A proline in a surface loop of the PH domain of human Niban 2 is the landmark of this site, and a nanobody gathers several side chains around it.

Target sequence: RIVFSGNLFQHQEDSKKWRNRFSLVPHNYGLVLYENKAAYERQVPPRAVINSAGYKILTSVDQYLELIGNSLPGTTAKSGSAPILKCPTQFPLILWHPYARHYYFCMMTEAEQDKWQAVLQDCIR

Starting nanobody: QLQLVESGGGLVQAGGSMRLSCAASRNDFNDYAGWHRQAPGKQRELVAKILLYVITYADSVKGRFTISRDNTKNTVYLQMNSLKVEDTAVYYCAAVTDQAARVYWGQGTQVTVSS

Backbone model:
């Protein structure tokens, strides 16, 4: 069923805002984000479904910036505007992929950051 | 822009069958495809969904309705058998884009089940 769930902040690309989401990892893998817990309980469609296959999990902004800084020259010019720099907490979690889009999350606490990292690491194996 | 177009609704006798289709203009239904319905005066409710590869049905339709998808046609289907008057509603399909947190809904198709 559900391996793990909790609230976190997700950067919403089209509005450029950080949104609180009720997020969960179902037994069949992936990361599913609902507007809130009530939306999940009423089975309203999720706001996002993320297939984590092929992703790397980063919990350090510096580590992320180094990875994108080693990209093609055009991408290096955009590193100062990375959404994770405006994280509303101090506990980032970034899904990084060399070719697919990146996902930016901010966890509520360090303990939750550790738990989410462990759960998602098991899912991407 | 992603657009969803439902088709196949109409009037049907109780006990009958009907197949709904939902065609997407661009993106596919790989991560999420859902059918929801809304009867007058009620909230929209889940009927069936495919989340990644797992299918879930509302209890009220289990054994009678079947969701499927054809990714080569960017289309999701709802086969409805043994229809009941209480299945009368506007049926909406839903897709979730990878643009982070946007749900797209179709315009809806009316299904009316007469006794």
């Amino acid at each position: 069923r559900i391996v793990f769930s909790g609230n976190l902040f997700q950067h919403q690309e089209d509005s450029k805002k950080w949104r609180n989401r009720f997020s969960l990892v179902p037994h069949n893998y992936g990361l599913v984000l609902y507007e809130n817990k009530a939306a999940y309980e009423r089975q309203v469609p999720p706001r996002a479904v993320i297939n984590s296959a092929g992703y790397k999990i980063l919990t350090s902004v510096d580590q992320y910036l180094e990875l994108i800084g080693n990209s093609l020259p055009g991408t290096t010019a955009k590193s100062g505007s990375a959404p994770i720099l405006k994280c509303p907490t101090q506990f980032p979690l970034i899904l990084w992929h060399p070719y697919a889009r990146h996902y930016y999350f901010c966890m509520m606490t360090e303990a939750e950051q550790d738990k989410w990292q462990a759960v998602l690491q098991d899912c991407i194996r | 822009q992603l657009q969803l177009v439902e088709s196949g609704g109409g009037l049907v006798q109780a006990g009958g069958s009907m197949r709904l289709s939902c065609a997407a203009s661009r993106n596919d239904f790989n991560d999420y495809a859902g059918w929801h319905r809304q009867a007058p005066g009620k909230q929209r409710e889940l009927v069936a969904k495919i989340l990644l590869y797992v299918i879930t049905y509302a209890d009220s339709v289990k054994g009678r309705f079947t969701i499927s998808r054809d990714n080569t046609k960017n289309t999701v289907y709802l086969q409805m058998n043994s229809l009941k008057v209480e299945d009368t509603a506007v049926y909406y399909c839903a897709a979730v884009t990878d643009q982070a947190a946007r749900v797209y809904w179709g315009q809806g198709t009316q299904v009316t089940v007469s006794s």

Residues are numbered sequentially along each chain, without an antibody numbering scheme. The proline is target P45, and around it sit binder Y32, H36, V103 and W105. All structures and outcomes here come from computing and comparing models of the complex, and none has been measured. Each candidate is made from the running best, initially the starting nanobody, and judged against it.

## Candidate 1: A100→Y

Binder A100, in CDR3, only grazes target Q12 and D14. The A100→Y mutation is predicted to spare affinity for the target. The tyrosine lies against D14 and gains a backbone hydrogen bond to Q12, so added contacts need not bring added benefit. The running best is unchanged.

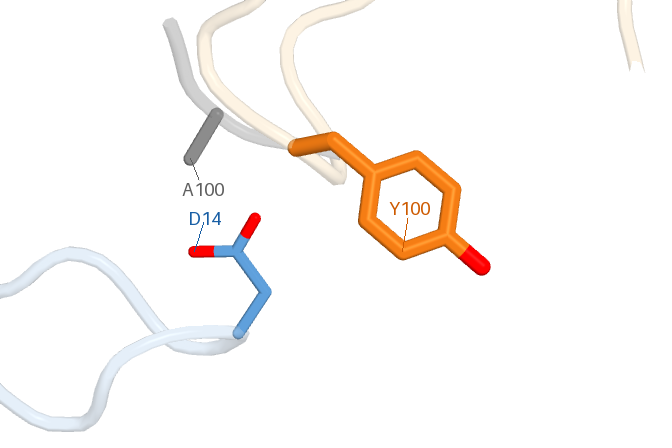
A100→Y beside target D14, with the old binder laid onto the new pose, the old side chain gray, the new one orange and the target residue blue. Throughout, dashed lines are the polar contacts of just the one model drawn; the text follows the consensus of the predictions, so the two can differ.

## Candidate 2: K49→T and Y53→S

In CDR2, binder K49 hydrogen-bonds to target Q43, while Y53 brushes target N28. In the model, K49→T with Y53→S seems to diminish affinity, and both are dropped. S53 still brushes N28, but T49 makes no lasting contact, and binder A101 leaves target Q12. Threonine is probably too short to reach Q43, although either mutation could contribute.

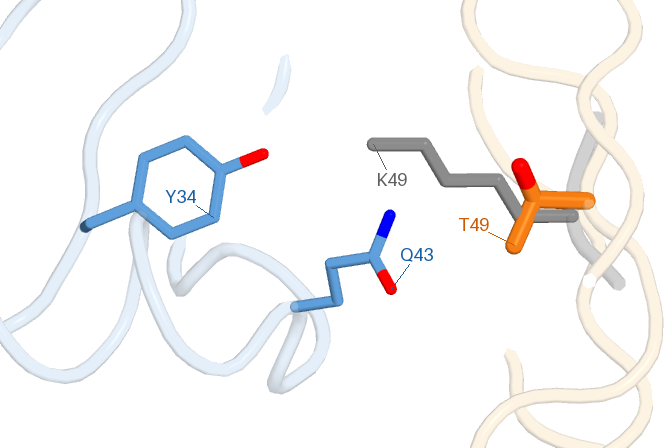
K49→T with target Y34 and Q43.

## Candidate 3: Y32→A

Binder Y32, in CDR1, rests against target P45 and P46. The interaction made by the Y32→A variant loses a great deal of predicted strength against the running best, which stays. The variant cannot be placed reliably on the target. Aromatic rings stack well on proline rings, and alanine probably removes a surface that anchors the binder.

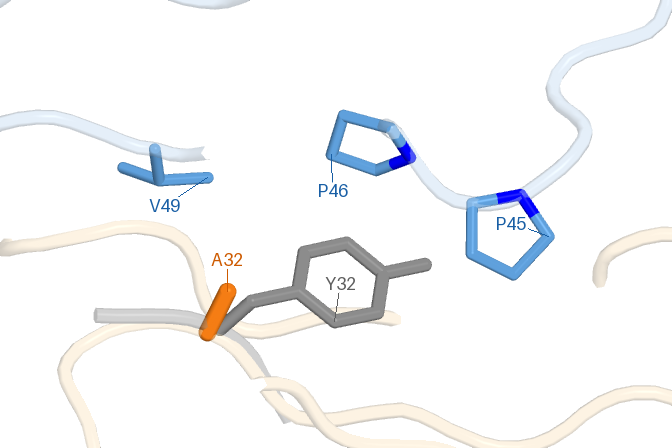
Y32→A laid onto the earlier pose, with target P45, P46 and V49.

## Candidate 4: L51→Y and Q99→Y

Binder L51, in CDR2, contacts target V32 and V49 and makes a backbone hydrogen bond to N28. Binder Q99, in CDR3, skims target E13, D14 and R101. Mutating both to tyrosine is predicted to compromise affinity severely, and neither is kept. No dependable pose emerges. Tyrosine may be too bulky beside the two valines, but the mutations cannot be judged separately.

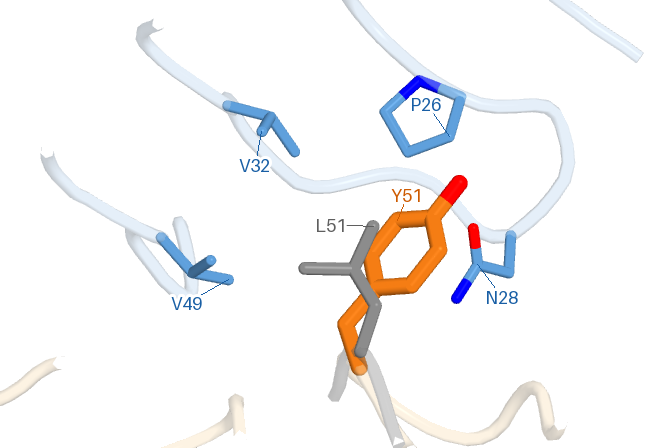
L51→Y with target P26, N28, V32 and V49.

## Candidate 5: Y32→I and V54→T

Binder Y32 covers the target's proline pair, and V54, in CDR2, leans on target N28. Y32→I with V54→T seems to diminish computed affinity sharply, so the pair is discarded. The binder's position becomes uncertain. Isoleucine is hydrophobic but has no flat face, which may be what the prolines need, though T54 could add to the loss.

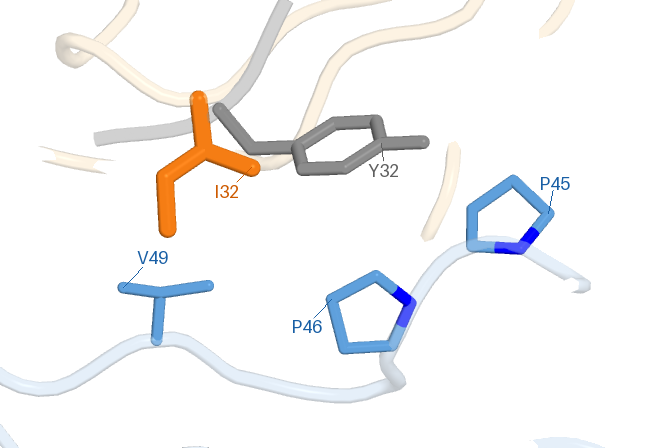
Y32→I laid onto the earlier pose, with target P45, P46 and V49.

## Candidate 6: D31→S and L52→T

Binder D31, in CDR1, and L52, in CDR2, both touch target V49. The interaction made by the D31→S, L52→T variant is predicted to keep about the strength of the running best, which it does not replace. S31 stays on V49, T52 lies against target Y29 instead, and binder A101 loses target Q12. Small polar residues appear acceptable here, at least together.

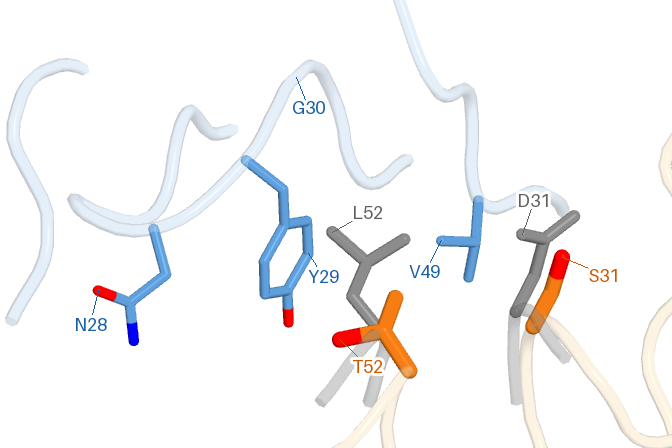
L52→T and D31→S with target N28, Y29, G30 and V49.

## Candidate 7: Y32→L and K49→T

Binder Y32 sits on target P45 and P46, and binder K49 bonds to target Q43. The Y32→L and K49→T mutations heavily compromise predicted affinity and are set aside. The model gives no trustworthy arrangement. Both positions have featured in earlier losses, and the variant plausibly gives up ring stacking and a hydrogen bond at once.

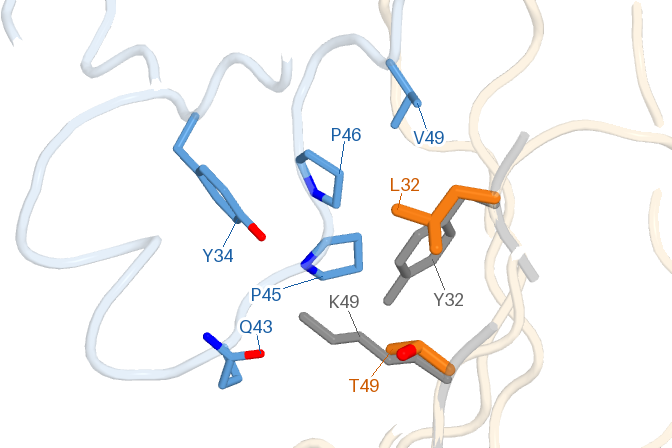
Y32→L and K49→T laid onto the earlier pose, with target Y34, Q43, P45, P46 and V49.

## Candidate 8: Y32→S and A94→L

Binder A94, in CDR3, just reaches target P45, which binder Y32 covers along with P46. Y32→S with A94→L seems to diminish modelled affinity greatly, and neither goes forward. The pose is too uncertain to read. Serine probably cannot stand in for the ring, and leucine may also crowd P45.

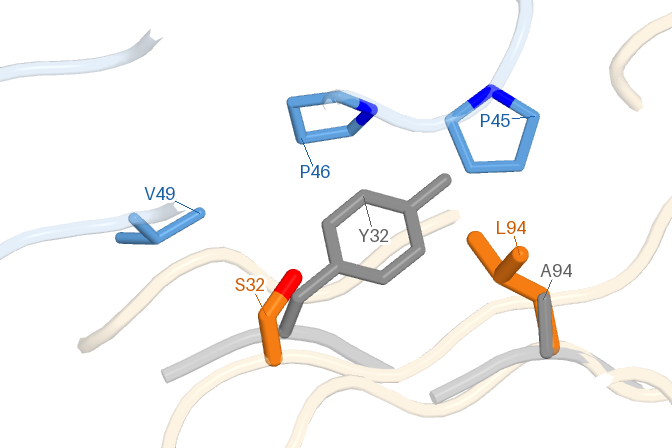
Y32→S and A94→L laid onto the earlier pose, with target P45, P46 and V49.

## Candidate 9: A101→D

Binder A101, in CDR3, touches target Q12 and makes a backbone hydrogen bond to target R47. The interaction made by the A101→D variant gains predicted strength over the running best. The aspartate retains the bond to R47 and forms a salt bridge with target R101. Pairing a negative charge with that arginine is the likely benefit, and this candidate becomes the running best.

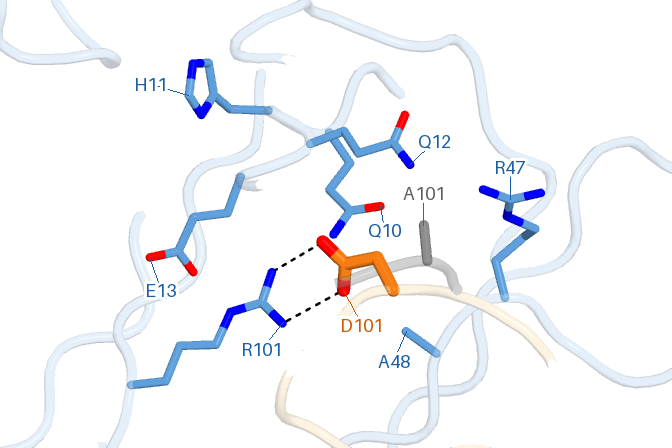
A101→D with target Q10, H11, Q12, E13, R47, A48 and R101.

## Candidate 10: Y32→V and Q99→Y

Binder Y32 still lies on the target prolines, and Q99 lightly touches target R101. The Y32→V and Q99→Y mutations are expected to compromise affinity badly and are not retained. No convincing complex is modelled. Valine probably covers the prolines poorly, but Q99→Y has now appeared in two large losses and may share the blame.

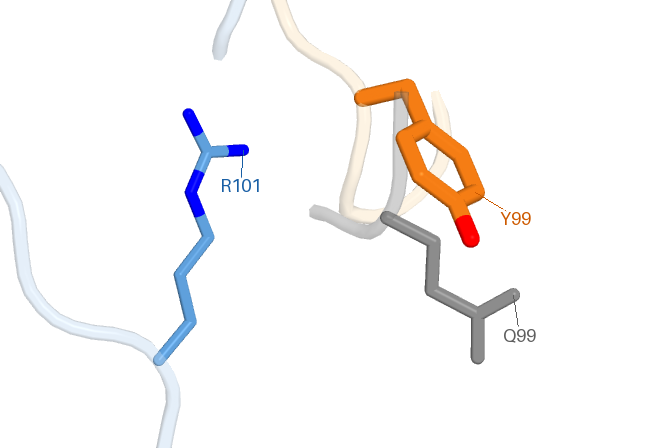
Q99→Y laid onto the earlier pose, with target R101.

## Candidate 11: Y32→R and V103→G

Binder Y32 and the CDR3 residue V103 both press on target P45, and Y32 also meets P46. Y32→R with V103→G seems to diminish predicted affinity steeply, leaving the running best in place. The binder has no reliable placement. Replacing a ring with a charged chain while deleting another side chain probably dismantles the pocket around P45.

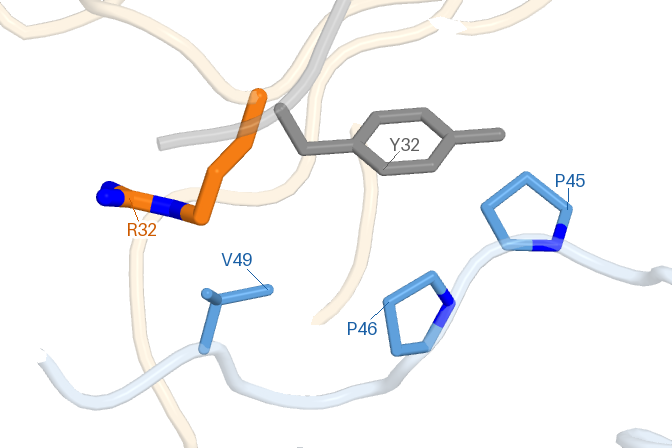
Y32→R laid onto the earlier pose, with target P45, P46 and V49.

## Candidate 12: D101→N

Binder D101 has a salt bridge with target R101 and a backbone hydrogen bond to target R47. The interaction made by the D101→N variant loses computed strength against the running best, so aspartate stays. Asparagine makes neither bond and only skims target Q10, R47 and A48. Because it is nearly the same shape but neutral, the comparison points to charge as the useful property.

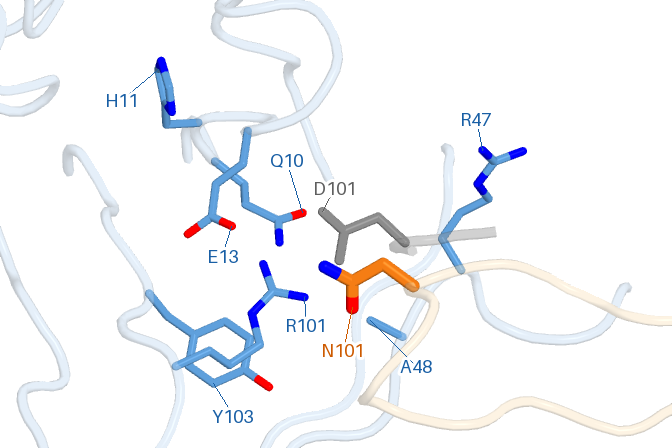
D101→N with target Q10, H11, E13, R47, A48, R101 and Y103.

## Candidate 13: T56→P and A100→G

Binder T56, in CDR2, has no regular partner on the target, and A100 grazes target D14 and R101. The T56→P and A100→G mutations compromise predicted affinity and are dropped. P56 also lacks a partner, G100 brushes target R47 and R101, and binder Y32 gains contact with target V49. These contacts do not explain the loss. Proline restricts a backbone and glycine loosens it, so loop shape may be involved.

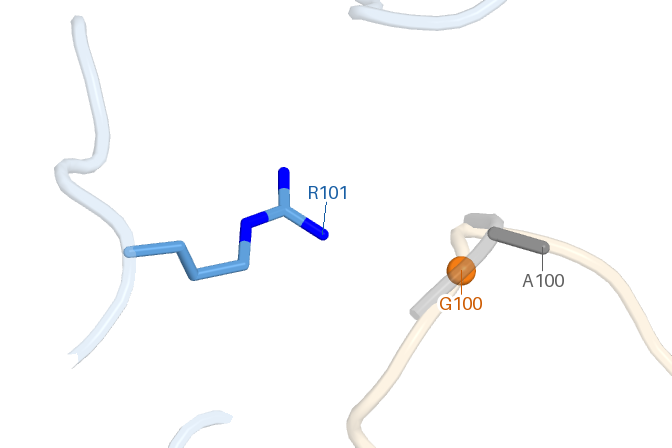
A100→G with target R101.

## Candidate 14: A94→M and Q99→W

Binder A94 and Q99 make only glancing contact, with target P45 and R101 respectively. A94→M with Q99→W seems to diminish modelled affinity drastically, and both are rejected. The new contacts cannot be read from so doubtful a pose. Both replacements add bulk, and one or both positions may lack room for it.

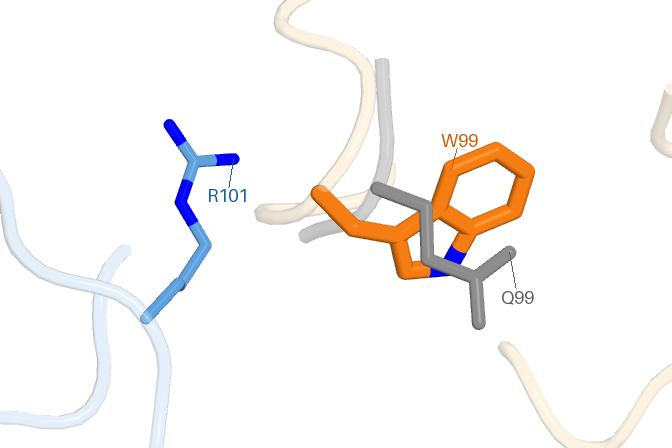
Q99→W with target R101.

## Candidate 15: D31→L and D98→S

Binder D31 rests on target V49, and D98, in CDR3, makes a backbone hydrogen bond to target R101. The interaction made by the D31→L, D98→S variant is predicted to gain strength over the running best, and both mutations are carried forward. Each contact survives. Leucine should suit a valine better than aspartate does, and a backbone bond needs no acidic side chain, but neither mutation can be credited alone.

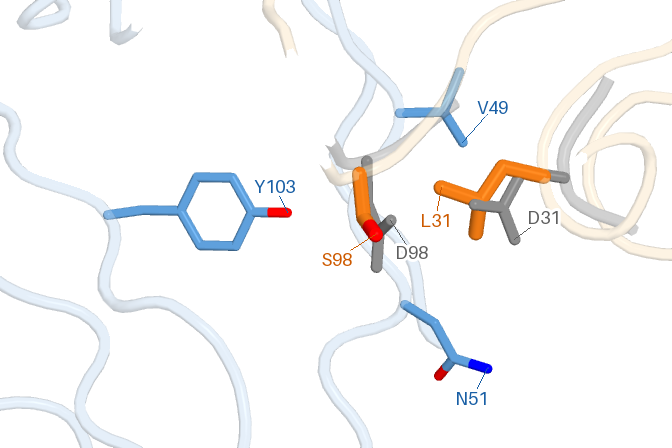
D98→S and D31→L with target V49, N51 and Y103.

## Candidate 16: D28→A and Y53→G

Neither binder D28, in CDR1, nor Y53, in CDR2, touches the target consistently in the running best. The D28→A and Y53→G mutations boost predicted affinity, giving a new running best. The replacements make no persistent contact either, but binder V96, in CDR3, now reaches target V49. The effect is probably indirect, perhaps through how the loops settle.

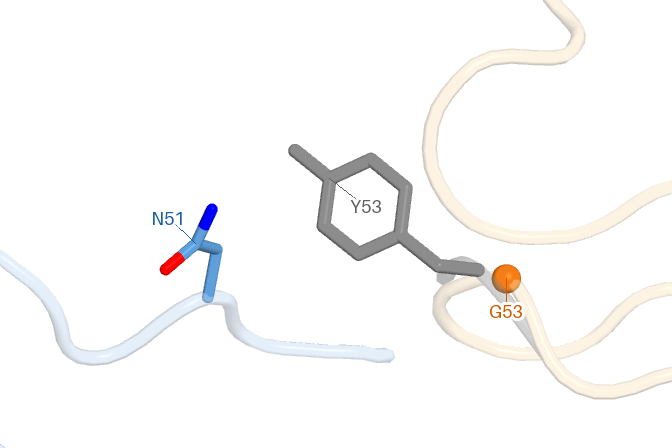
Y53→G with target N51.

## Candidate 17: S98→L and R102→L

In CDR3, binder S98 makes a backbone hydrogen bond to target R101, and binder R102 now bonds to target R47, backbone to backbone. S98→L with R102→L seems to diminish computed affinity and is not adopted. L98 keeps its bond, but L102 merely brushes R47. Binder D101 loses a hydrogen bond to the backbone of target E13, while binder V96 gains contact with target P46. A shift in CDR3 that costs polar contacts is a plausible cause.

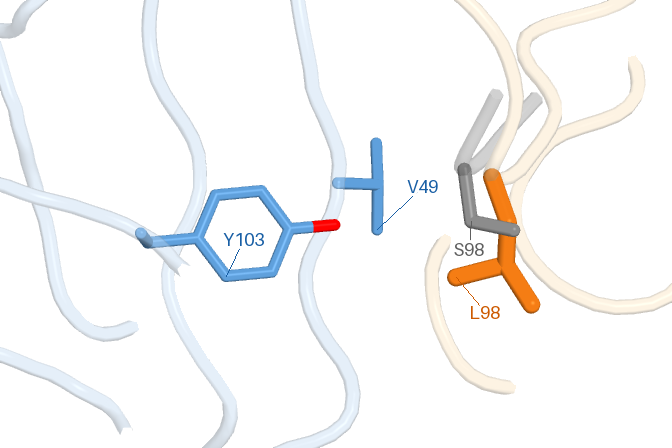
S98→L with target V49 and Y103.

## Candidate 18: L51→H and S98→R

Binder L51 sits against target V32 and V49, and S98 has its backbone bond to target R101. The interaction made by the L51→H, S98→R variant loses modelled strength against the running best, which stands. R98 preserves the bond, but H51 only skims target V32, Y34, P46 and V49. Binder K49 loses its bond to target Q43 and binder V96 leaves target V49, although binder L52 picks up target Y29. Polar histidine may fit the valines poorly, though the arginine could also contribute.

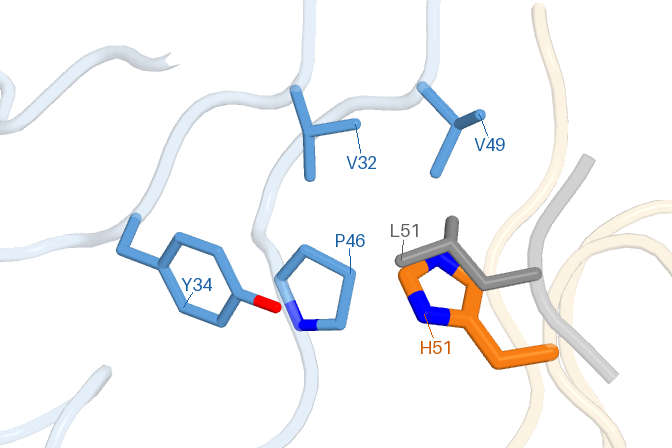
L51→H with target V32, Y34, P46 and V49.

## Candidate 19: V54→S and A100→S

Binder V54 leans on target N28, and A100 grazes target R47 and R101. The two mutations to serine are predicted to spare affinity, and the running best is unchanged. S54 touches N28 only lightly, as S100 does target D14, R47 and R101. Binder L51 gains a backbone hydrogen bond to N28 while binder R102 loses its bond to R47, changes that may roughly cancel.

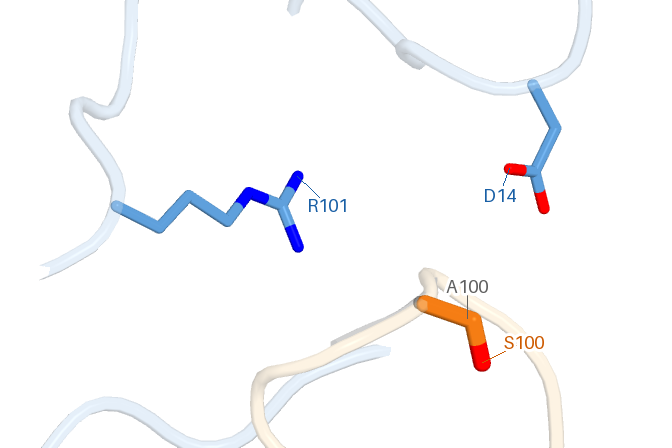
A100→S with target D14 and R101.

## What the target wants

The overall best is candidate 16, which carries D28→A, D31→L, Y53→G, D98→S and A101→D. It is predicted to bind far better than the starting nanobody, and its interface is modelled with confidence.

Final nanobody: QLQLVESGGGLVQAGGSMRLSCAASRNAFNLYAGWHRQAPGKQRELVAKILLGVITYADSVKGRFTISRDNTKNTVYLQMNSLKVEDTAVYYCAAVTSQADRVYWGQGTQVTVSS

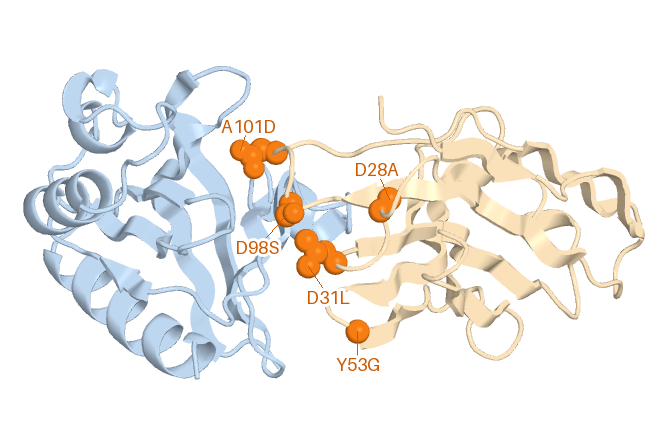
The whole final complex, with the target pale blue, the binder pale orange and the side chains that differ from the start as orange spheres.

Above all, the predictions favor tyrosine at binder position 32, covering target P45 and P46, with binder H36, V103 and W105 completing the pocket around P45. Every candidate lacking that tyrosine fares far worse, although only alanine is tested alone and no other aromatic residue is tried.

Around target V49 they favor aliphatic side chains: binder L31, L51, L52 and V96, with L51 also meeting target V32. Binder positions 31 and 52 tolerate small polar residues, whereas both candidates with a ring at 51 lose ground.

Among polar contacts, the clearest preference is for a negative charge at binder position 101, facing target R101. The predictions also favor keeping binder K49 to reach target Q43, and a CDR3 whose backbone can bond to target R47 and R101. Small residues at binder positions 28 and 53 are favored as a pair, while position 100 accepts alanine, serine or tyrosine.

The changes to avoid are removing the ring at binder position 32 and neutralizing binder D101. On the weaker evidence of paired mutations, the predictions also disfavor bulky residues at binder positions 94 and 99, leucines at 98 and 102 together, and proline at 56 combined with glycine at 100.